# Tuning a minibinder against a DUF4160 protein

The target was a DUF4160 domain-containing protein from Gemmatimonadota, possibly just one domain of it.

Target sequence: MPTVLKTAGFIIRVHGPPREHPPPHVHVERGHDELVVIRLGTATSPPSVWAVYRMRNVDVLRAFRLVETHHALIDAAWRRLHG

Starting minibinder, 93 residues: QELDEEEFDRFMDRVQRRMERFLRENRGRLSPEQREAAIRIAKNFAVYFYKAQPSGDPAEAFERFLDQLNQLLGPLFDPDLKDDLMRIYREAQ

The predicted pose of the binder on its target:
Amino acid sequence: MPTVLKTAGFIIRVHGPPREHPPPHVHVERGHDELVVIRLGTATSPPSVWAVYRMRNVDVLRAFRLVETHHALIDAAWRRLHG
Amino acid sequence: QELDEEEFDRFMDRVQRRMERFLRENRGRLSPEQREAAIRIAKNFAVYFYKAQPSGDPAEAFERFLDQLNQLLGPLFDPDLKDDLMRIYREAQ
């Protein structure tokens, strides 16, 4: 599972096929057991939170902002893995 | 006017606890998919409400949250849940 970026204690990862569901999404991890899964935005829809595991609301916000800031890089990584 | 991170965390904790109580009380009347979707709606509300505070319309984010719950839950979106969420929102203002 390739890492796209590590910053501010978060690790942003894209899962490769065949384990990924459409639509495009990323996993943002922190520490040992914190995770948020974020569906990537499209031209018509902003990114959205799909699932949260053991992550406080403020950390979910921080993860979400990182995905927004690095959205183009994440999109490119996702496309590279999924065609 | 705007909630700082601690105030936001407390506000969302109250919303989350109220939603968890609702989901627990209605466990036999909700599909697993409905429960998961309700949690997802609340998490997205947290993100979009916080983002709307500096330059957007946080009241609109809250209205959308209520509309999404109503669409998901239909008749199960009872007046007590709605009234409690509205009270939590007003008290955070």

The site on the target combined a helical face (Asn57 to Glu68), a strand (Ser48 to Val52) and the loop residues Pro46, Pro47 and Arg56. The binder's first helix lay against the target's Asn57, Val58, Leu61 and Arg62, while its second ran from the strand to Phe64 and Glu68. Every structure and binding outcome here was computed, and none was confirmed by measurement.

## Mutant 1: Phe8Leu + Lys51Tyr

With Phe8Leu + Lys51Tyr introduced, what we saw was looser predicted binding. Phe8 had rested on the target's Asn57 and Leu61, and Lys51 had formed a salt bridge with its Glu68. The mutant had no reliable pose to inspect, but tyrosine cannot supply that positive charge. The starting design remained the running best.

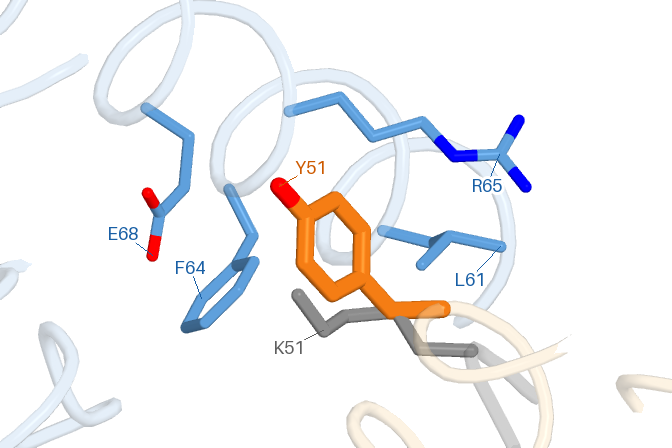
Lys51Tyr near the target's Leu61, Phe64, Arg65 and Glu68, with the old side chain gray, the new one orange and target residues blue. The close-ups each come from a single predicted structure, whose polar contacts are dashed; the text goes by what most predictions agree on, which may be fewer bonds.

## Mutant 2: Met12Ala + Asn70Glu

Here was the deal with Met12Ala + Asn70Glu: it was predicted to bind far better. Ala12 still touched the target's Asn57, while position 70, in the third helix, made no lasting target contact before or after.

Nearby, Glu5 gained a salt bridge to the target's Arg65, Phe8 reached its Val58, and Asp9 hydrogen-bonded to that valine's backbone. Lys43 and Val47 let go of the target's Val49 and Leu61, respectively. Trimming methionine may have let the first helix settle closer, though the two changes were never separated. Both were carried forward.

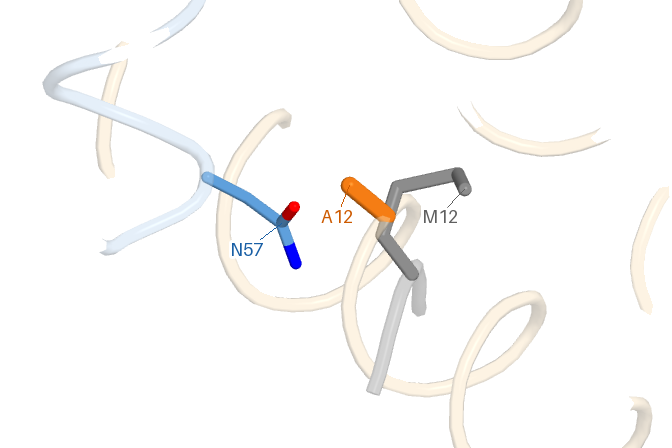
Met12Ala beside the target's Asn57.

## Mutant 3: Phe8Tyr + Asp9Gln

Phe8Tyr + Asp9Gln was predicted to benefit binding relative to the running best. Tyr8 covered the target's Asn57, Val58 and Leu61 as phenylalanine had, and Gln9 kept both the packing on Val58 and the hydrogen bond to its backbone. These unchanged contacts did not explain the gain. The pair joined the running best.

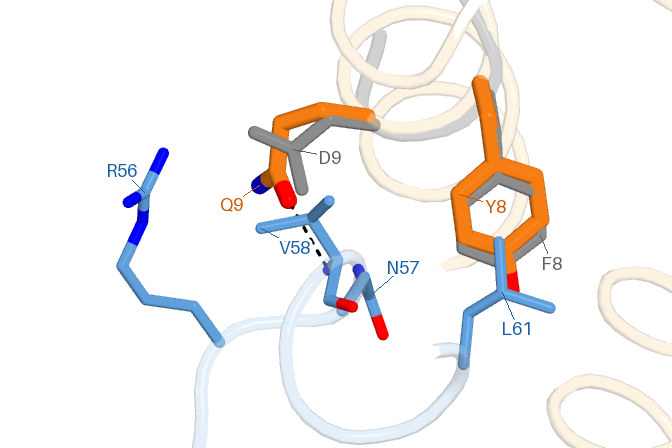
Phe8Tyr + Asp9Gln with the target's Arg56, Asn57, Val58 and Leu61.

## Mutant 4: Arg40Gln + Tyr50Phe

When Arg40Gln + Tyr50Phe was made, predicted binding went sharply down. Arg40 had lain against the target's Trp50 and hydrogen-bonded to its backbone, while Tyr50 had touched its Leu61. No dependable pose emerged. Arginine's reach or tyrosine's hydroxyl may have been missed, and neither change was kept.

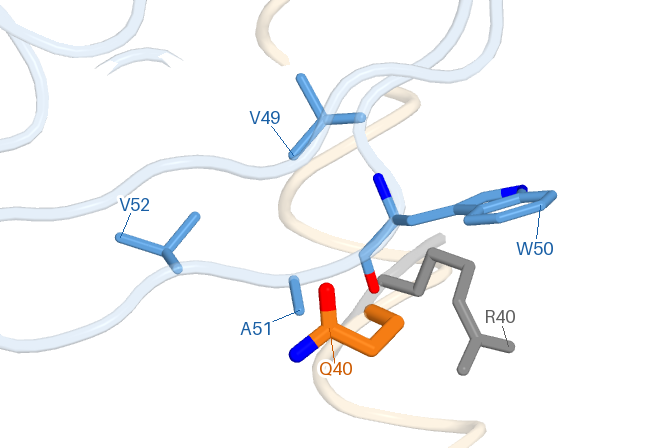
Arg40Gln by the target's Val49, Trp50, Ala51 and Val52.

## Mutant 5: Glu5Arg + Arg40Lys

Introducing Glu5Arg + Arg40Lys gave much looser computed binding. Glu5 had paired with the target's Arg62 and Arg65, so an arginine there would probably be repelled. Lys40 kept its charge but lacked the flat guanidinium group that suits a tryptophan neighbor. With the pose uncertain, both reasons remained inferences, and the pair was dropped.

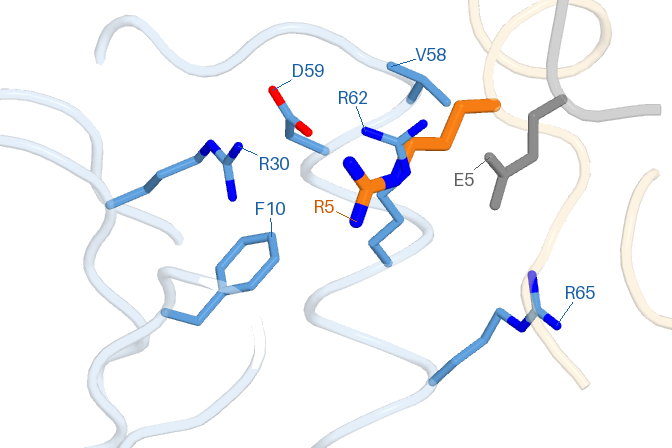
Glu5Arg laid onto the earlier design's pose, near the target's Val58, Asp59, Arg62 and Arg65.

## Mutant 6: Gln9Thr + Asp13Gln

The story with Gln9Thr + Asp13Gln was that it was expected to bind far worse. Gln9 had bonded to the backbone of the target's Val58, and Asp13 to its Asn57. The mutant could not be placed reliably, though short, branched threonine may suit both that reach and the helix poorly. The running best stood.

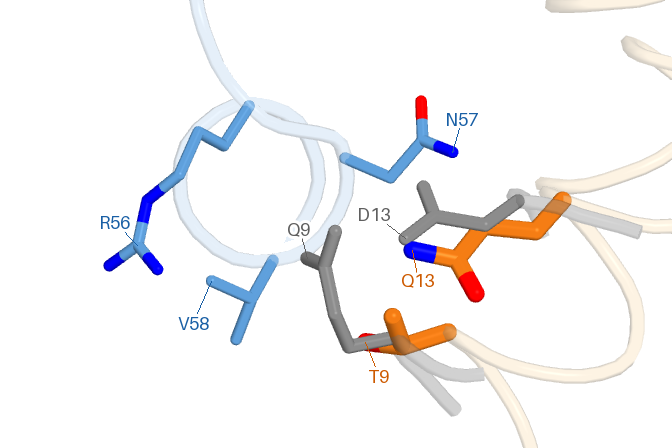
Gln9Thr + Asp13Gln with the target's Arg56, Asn57 and Val58.

## Mutant 7: Glu5Gln + Lys43Glu

Relative to the running best, Glu5Gln + Lys43Glu was predicted to be highly detrimental. Neutral glutamine could not replace Glu5's salt bridges, and glutamate reversed the charge of Lys43, which had touched the target's Val52 and hydrogen-bonded to its Asn57. Either could have mattered, but there was no trustworthy pose. Both were discarded.

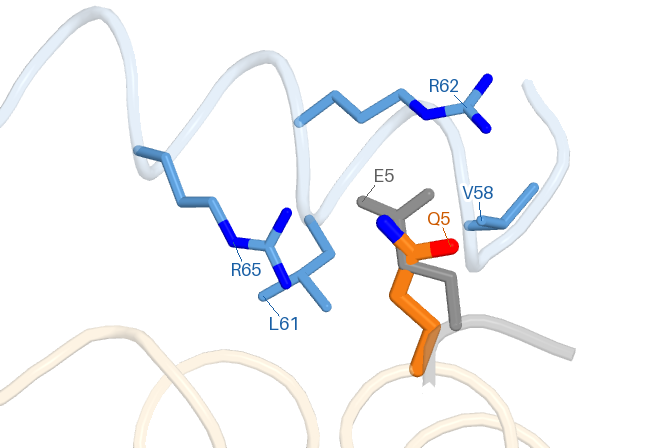
Glu5Gln near the target's Val58, Leu61, Arg62 and Arg65.

## Mutant 8: Glu5Asp + Gln9Asn

With Glu5Asp + Gln9Asn in the binder, modelled binding went down. Each side chain lost one carbon yet kept its contacts, including position 5's salt bridges. Elsewhere, Lys51 picked up the target's Leu61 and Tyr48 lost its Phe64. Perhaps the shorter residues held their partners at the cost of shifting the binder. The longer pair stayed.

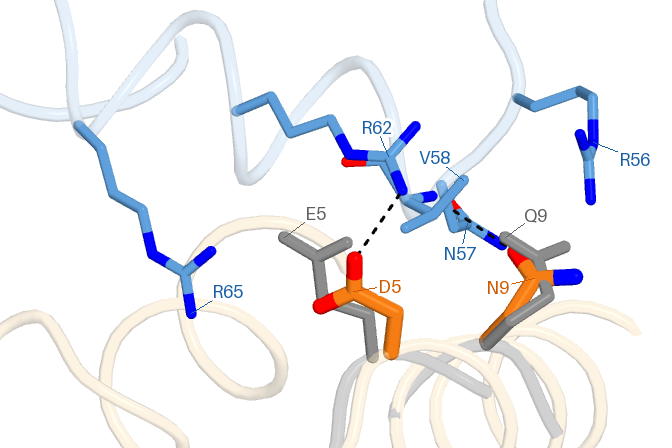
Glu5Asp + Gln9Asn with the target's Arg56, Asn57, Val58, Arg62 and Arg65.

## Mutant 9: Asp13Leu + Tyr48Leu

Once Asp13Leu + Tyr48Leu went in, we saw far looser predicted binding. Asp13 had hydrogen-bonded to the target's Asn57, while Tyr48 had lain on its Pro46 and Phe64 and bonded to the backbone of its Pro47. Leucine side chains can make neither bond, which may be why no convincing pose appeared. The mutant was set aside.

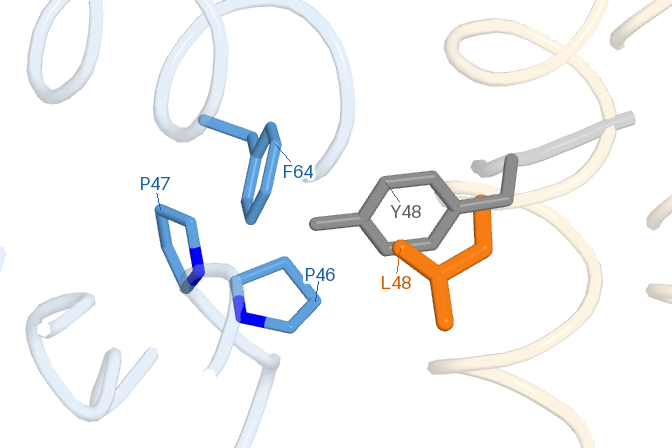
Tyr48Leu by the target's Pro46, Pro47 and Phe64.

## Mutant 10: Arg40Val + Lys51Arg

The deal with Arg40Val + Lys51Arg was that it was predicted to bind worse. Val40 still touched the target's Trp50 but lost the backbone hydrogen bond, and Asn44 came away from the target's Ser48. Arg51 kept the Phe64 contact and Glu68 salt bridge, with less packing on that glutamate. A weaker hold on the strand was one plausible cause, and the running best was unchanged.

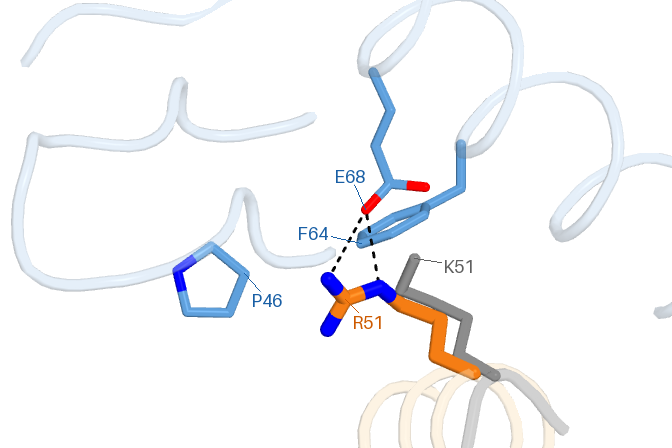
Lys51Arg with the target's Pro46, Phe64 and Glu68.

## Mutant 11: Tyr8Val + Val47Thr

Tyr8Val + Val47Thr was computed to be very detrimental next to the running best. Tyr8 had spanned the target's Asn57, Val58 and Leu61, and Val47 had met its Phe64. The new pose was unreliable, but shrinking one residue and making the other polar probably weakened hydrophobic packing. Neither was retained.

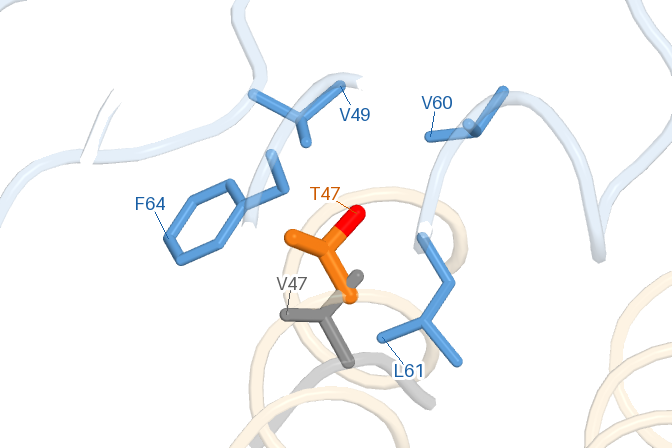
Val47Thr laid onto the earlier design's pose, among the target's Val49, Val60, Leu61 and Phe64.

## Mutant 12: Gln16Glu + Pro58Glu

Making Gln16Glu + Pro58Glu sent predicted binding up. Glu16 kept the hydrogen bond to the target's Asn57, and Gln9 gained one to that residue's backbone. The binder's position 58, in the third helix, had no persistent target contact either way. A charged acceptor may have suited Asn57, or removing proline may have steadied the helix. The pair became part of the running best.

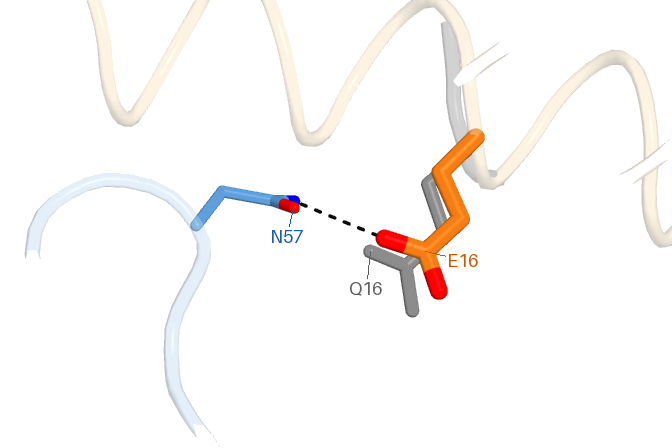
Gln16Glu beside the target's Asn57.

## Mutant 13: Glu5Ser + Tyr48Phe

On introducing Glu5Ser + Tyr48Phe, we got much looser modelled binding. Ser5 only grazed the target's Val58 and Arg62, with the salt bridge gone. Phe48 still sat on the target's Pro46 and Phe64 but had no hydroxyl for the Pro47 backbone, and Lys51 lost its packing on Glu68. Losing polar anchors on both helices probably hurt, and the pair was rejected.

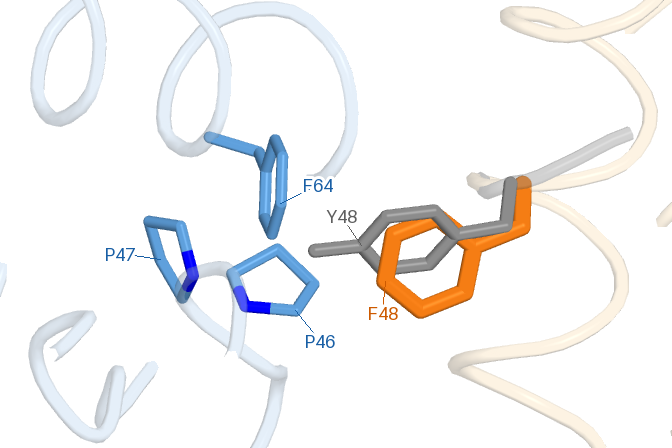
Tyr48Phe with the target's Pro46, Pro47 and Phe64.

## Mutant 14: Asn44Arg + Tyr50Pro

Here was how Asn44Arg + Tyr50Pro fared: it was expected to bind far worse. Asn44 had nestled against the target's Ser48 and Val49, bonding to the latter's backbone, and Tyr50 had touched its Leu61. No clear pose was found. Arginine may have crowded the strand, and proline tends to disrupt helices. Neither went forward.

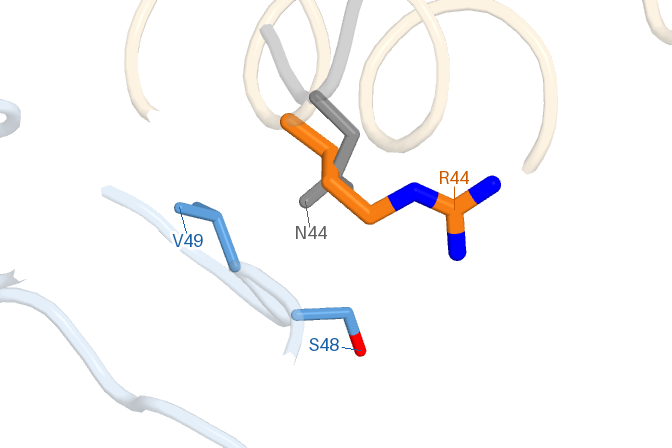
Asn44Arg laid onto the earlier design's pose, by the target's Ser48 and Val49.

## Mutant 15: Tyr8His + Gln9Asp

Against the running best, Tyr8His + Gln9Asp was predicted to be detrimental. Where tyrosine had covered the target's Asn57, Val58 and Leu61, His8 merely brushed Leu61. Asp9 kept the backbone hydrogen bonds, and both it and Glu6 gained salt bridges to the target's Arg56. The new charge pairs apparently did not make up for the lost packing, so the running best held.

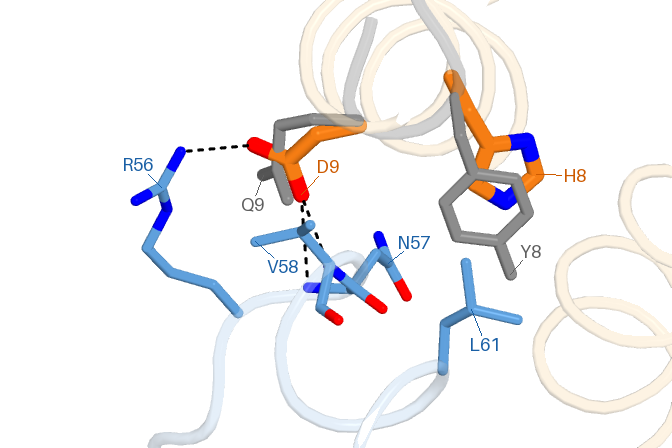
Tyr8His + Gln9Asp with the target's Arg56, Asn57, Val58 and Leu61.

## Mutant 16: Arg40Tyr + Lys43Leu

With Arg40Tyr + Lys43Leu made, computed binding fell steeply. Tyr40 stayed on the target's Trp50, and Leu43 touched its Val49 as well as Val52. However, the hydrogen bonds to the Trp50 backbone and Asn57 vanished, as did Lys51's packing on Glu68. Greasy contact seemed a poor substitute for those bonds, and both changes were dropped.

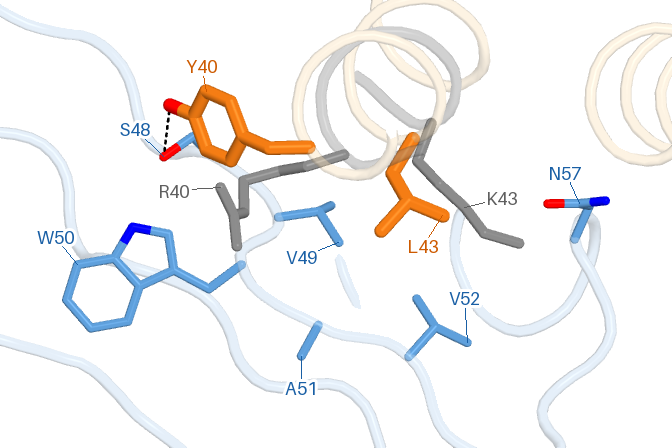
Arg40Tyr + Lys43Leu along the target's Ser48 to Val52 strand and Asn57.

## Mutant 17: Glu5Gln + Asn44Asp

Introducing Glu5Gln + Asn44Asp led to far looser predicted binding. Gln5 lacked the charge that had paired with the target's Arg62, and Asp44 lacked the amide that may have donated the hydrogen bond to its Val49 backbone. Without a credible pose, neither explanation could be checked. The pair was not kept.

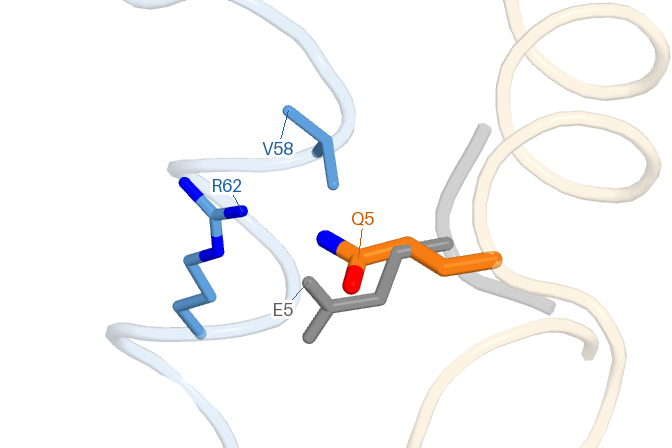
Glu5Gln laid onto the earlier design's pose, near the target's Val58 and Arg62.

## What this target wants

The overall best was mutant 12, carrying Phe8Tyr + Asp9Gln + Met12Ala + Gln16Glu + Pro58Glu + Asn70Glu. It had a confidently modelled interface and was predicted to bind far better than the start.

Final sequence: QELDEEEYQRFADRVERRMERFLRENRGRLSPEQREAAIRIAKNFAVYFYKAQPSGDEAEAFERFLDQLEQLLGPLFDPDLKDDLMRIYREAQ

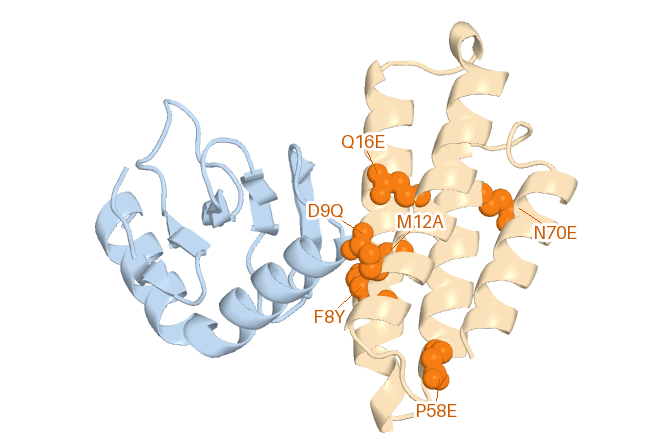
The final complex, with the target pale blue, the binder pale orange and side chains that differ from the start as orange spheres.

Because changes always came in pairs, preferences at single positions were inferred. On the binder's first helix, the predictions favored glutamate at 5 for the target's Arg62, a large aromatic at 8 over its Val58 and Leu61, and a small residue at 12. Gln9, Asp13 and Glu16 surrounded the target's Asn57 with hydrogen bonds.

On the second helix, they favored the original residues. Arg40, Asn44 and Tyr48 bonded to the target's backbone, Lys43 reached its Asn57, and Lys51 paired with its Glu68. Val47 and Tyr50 supplied packing against the target's Phe64 and Leu61.

The predictions argued against shortening Glu5 or removing its negative charge, shrinking the ring at 8, putting proline in the second helix, or trading hydrogen-bonding side chains for hydrophobic ones.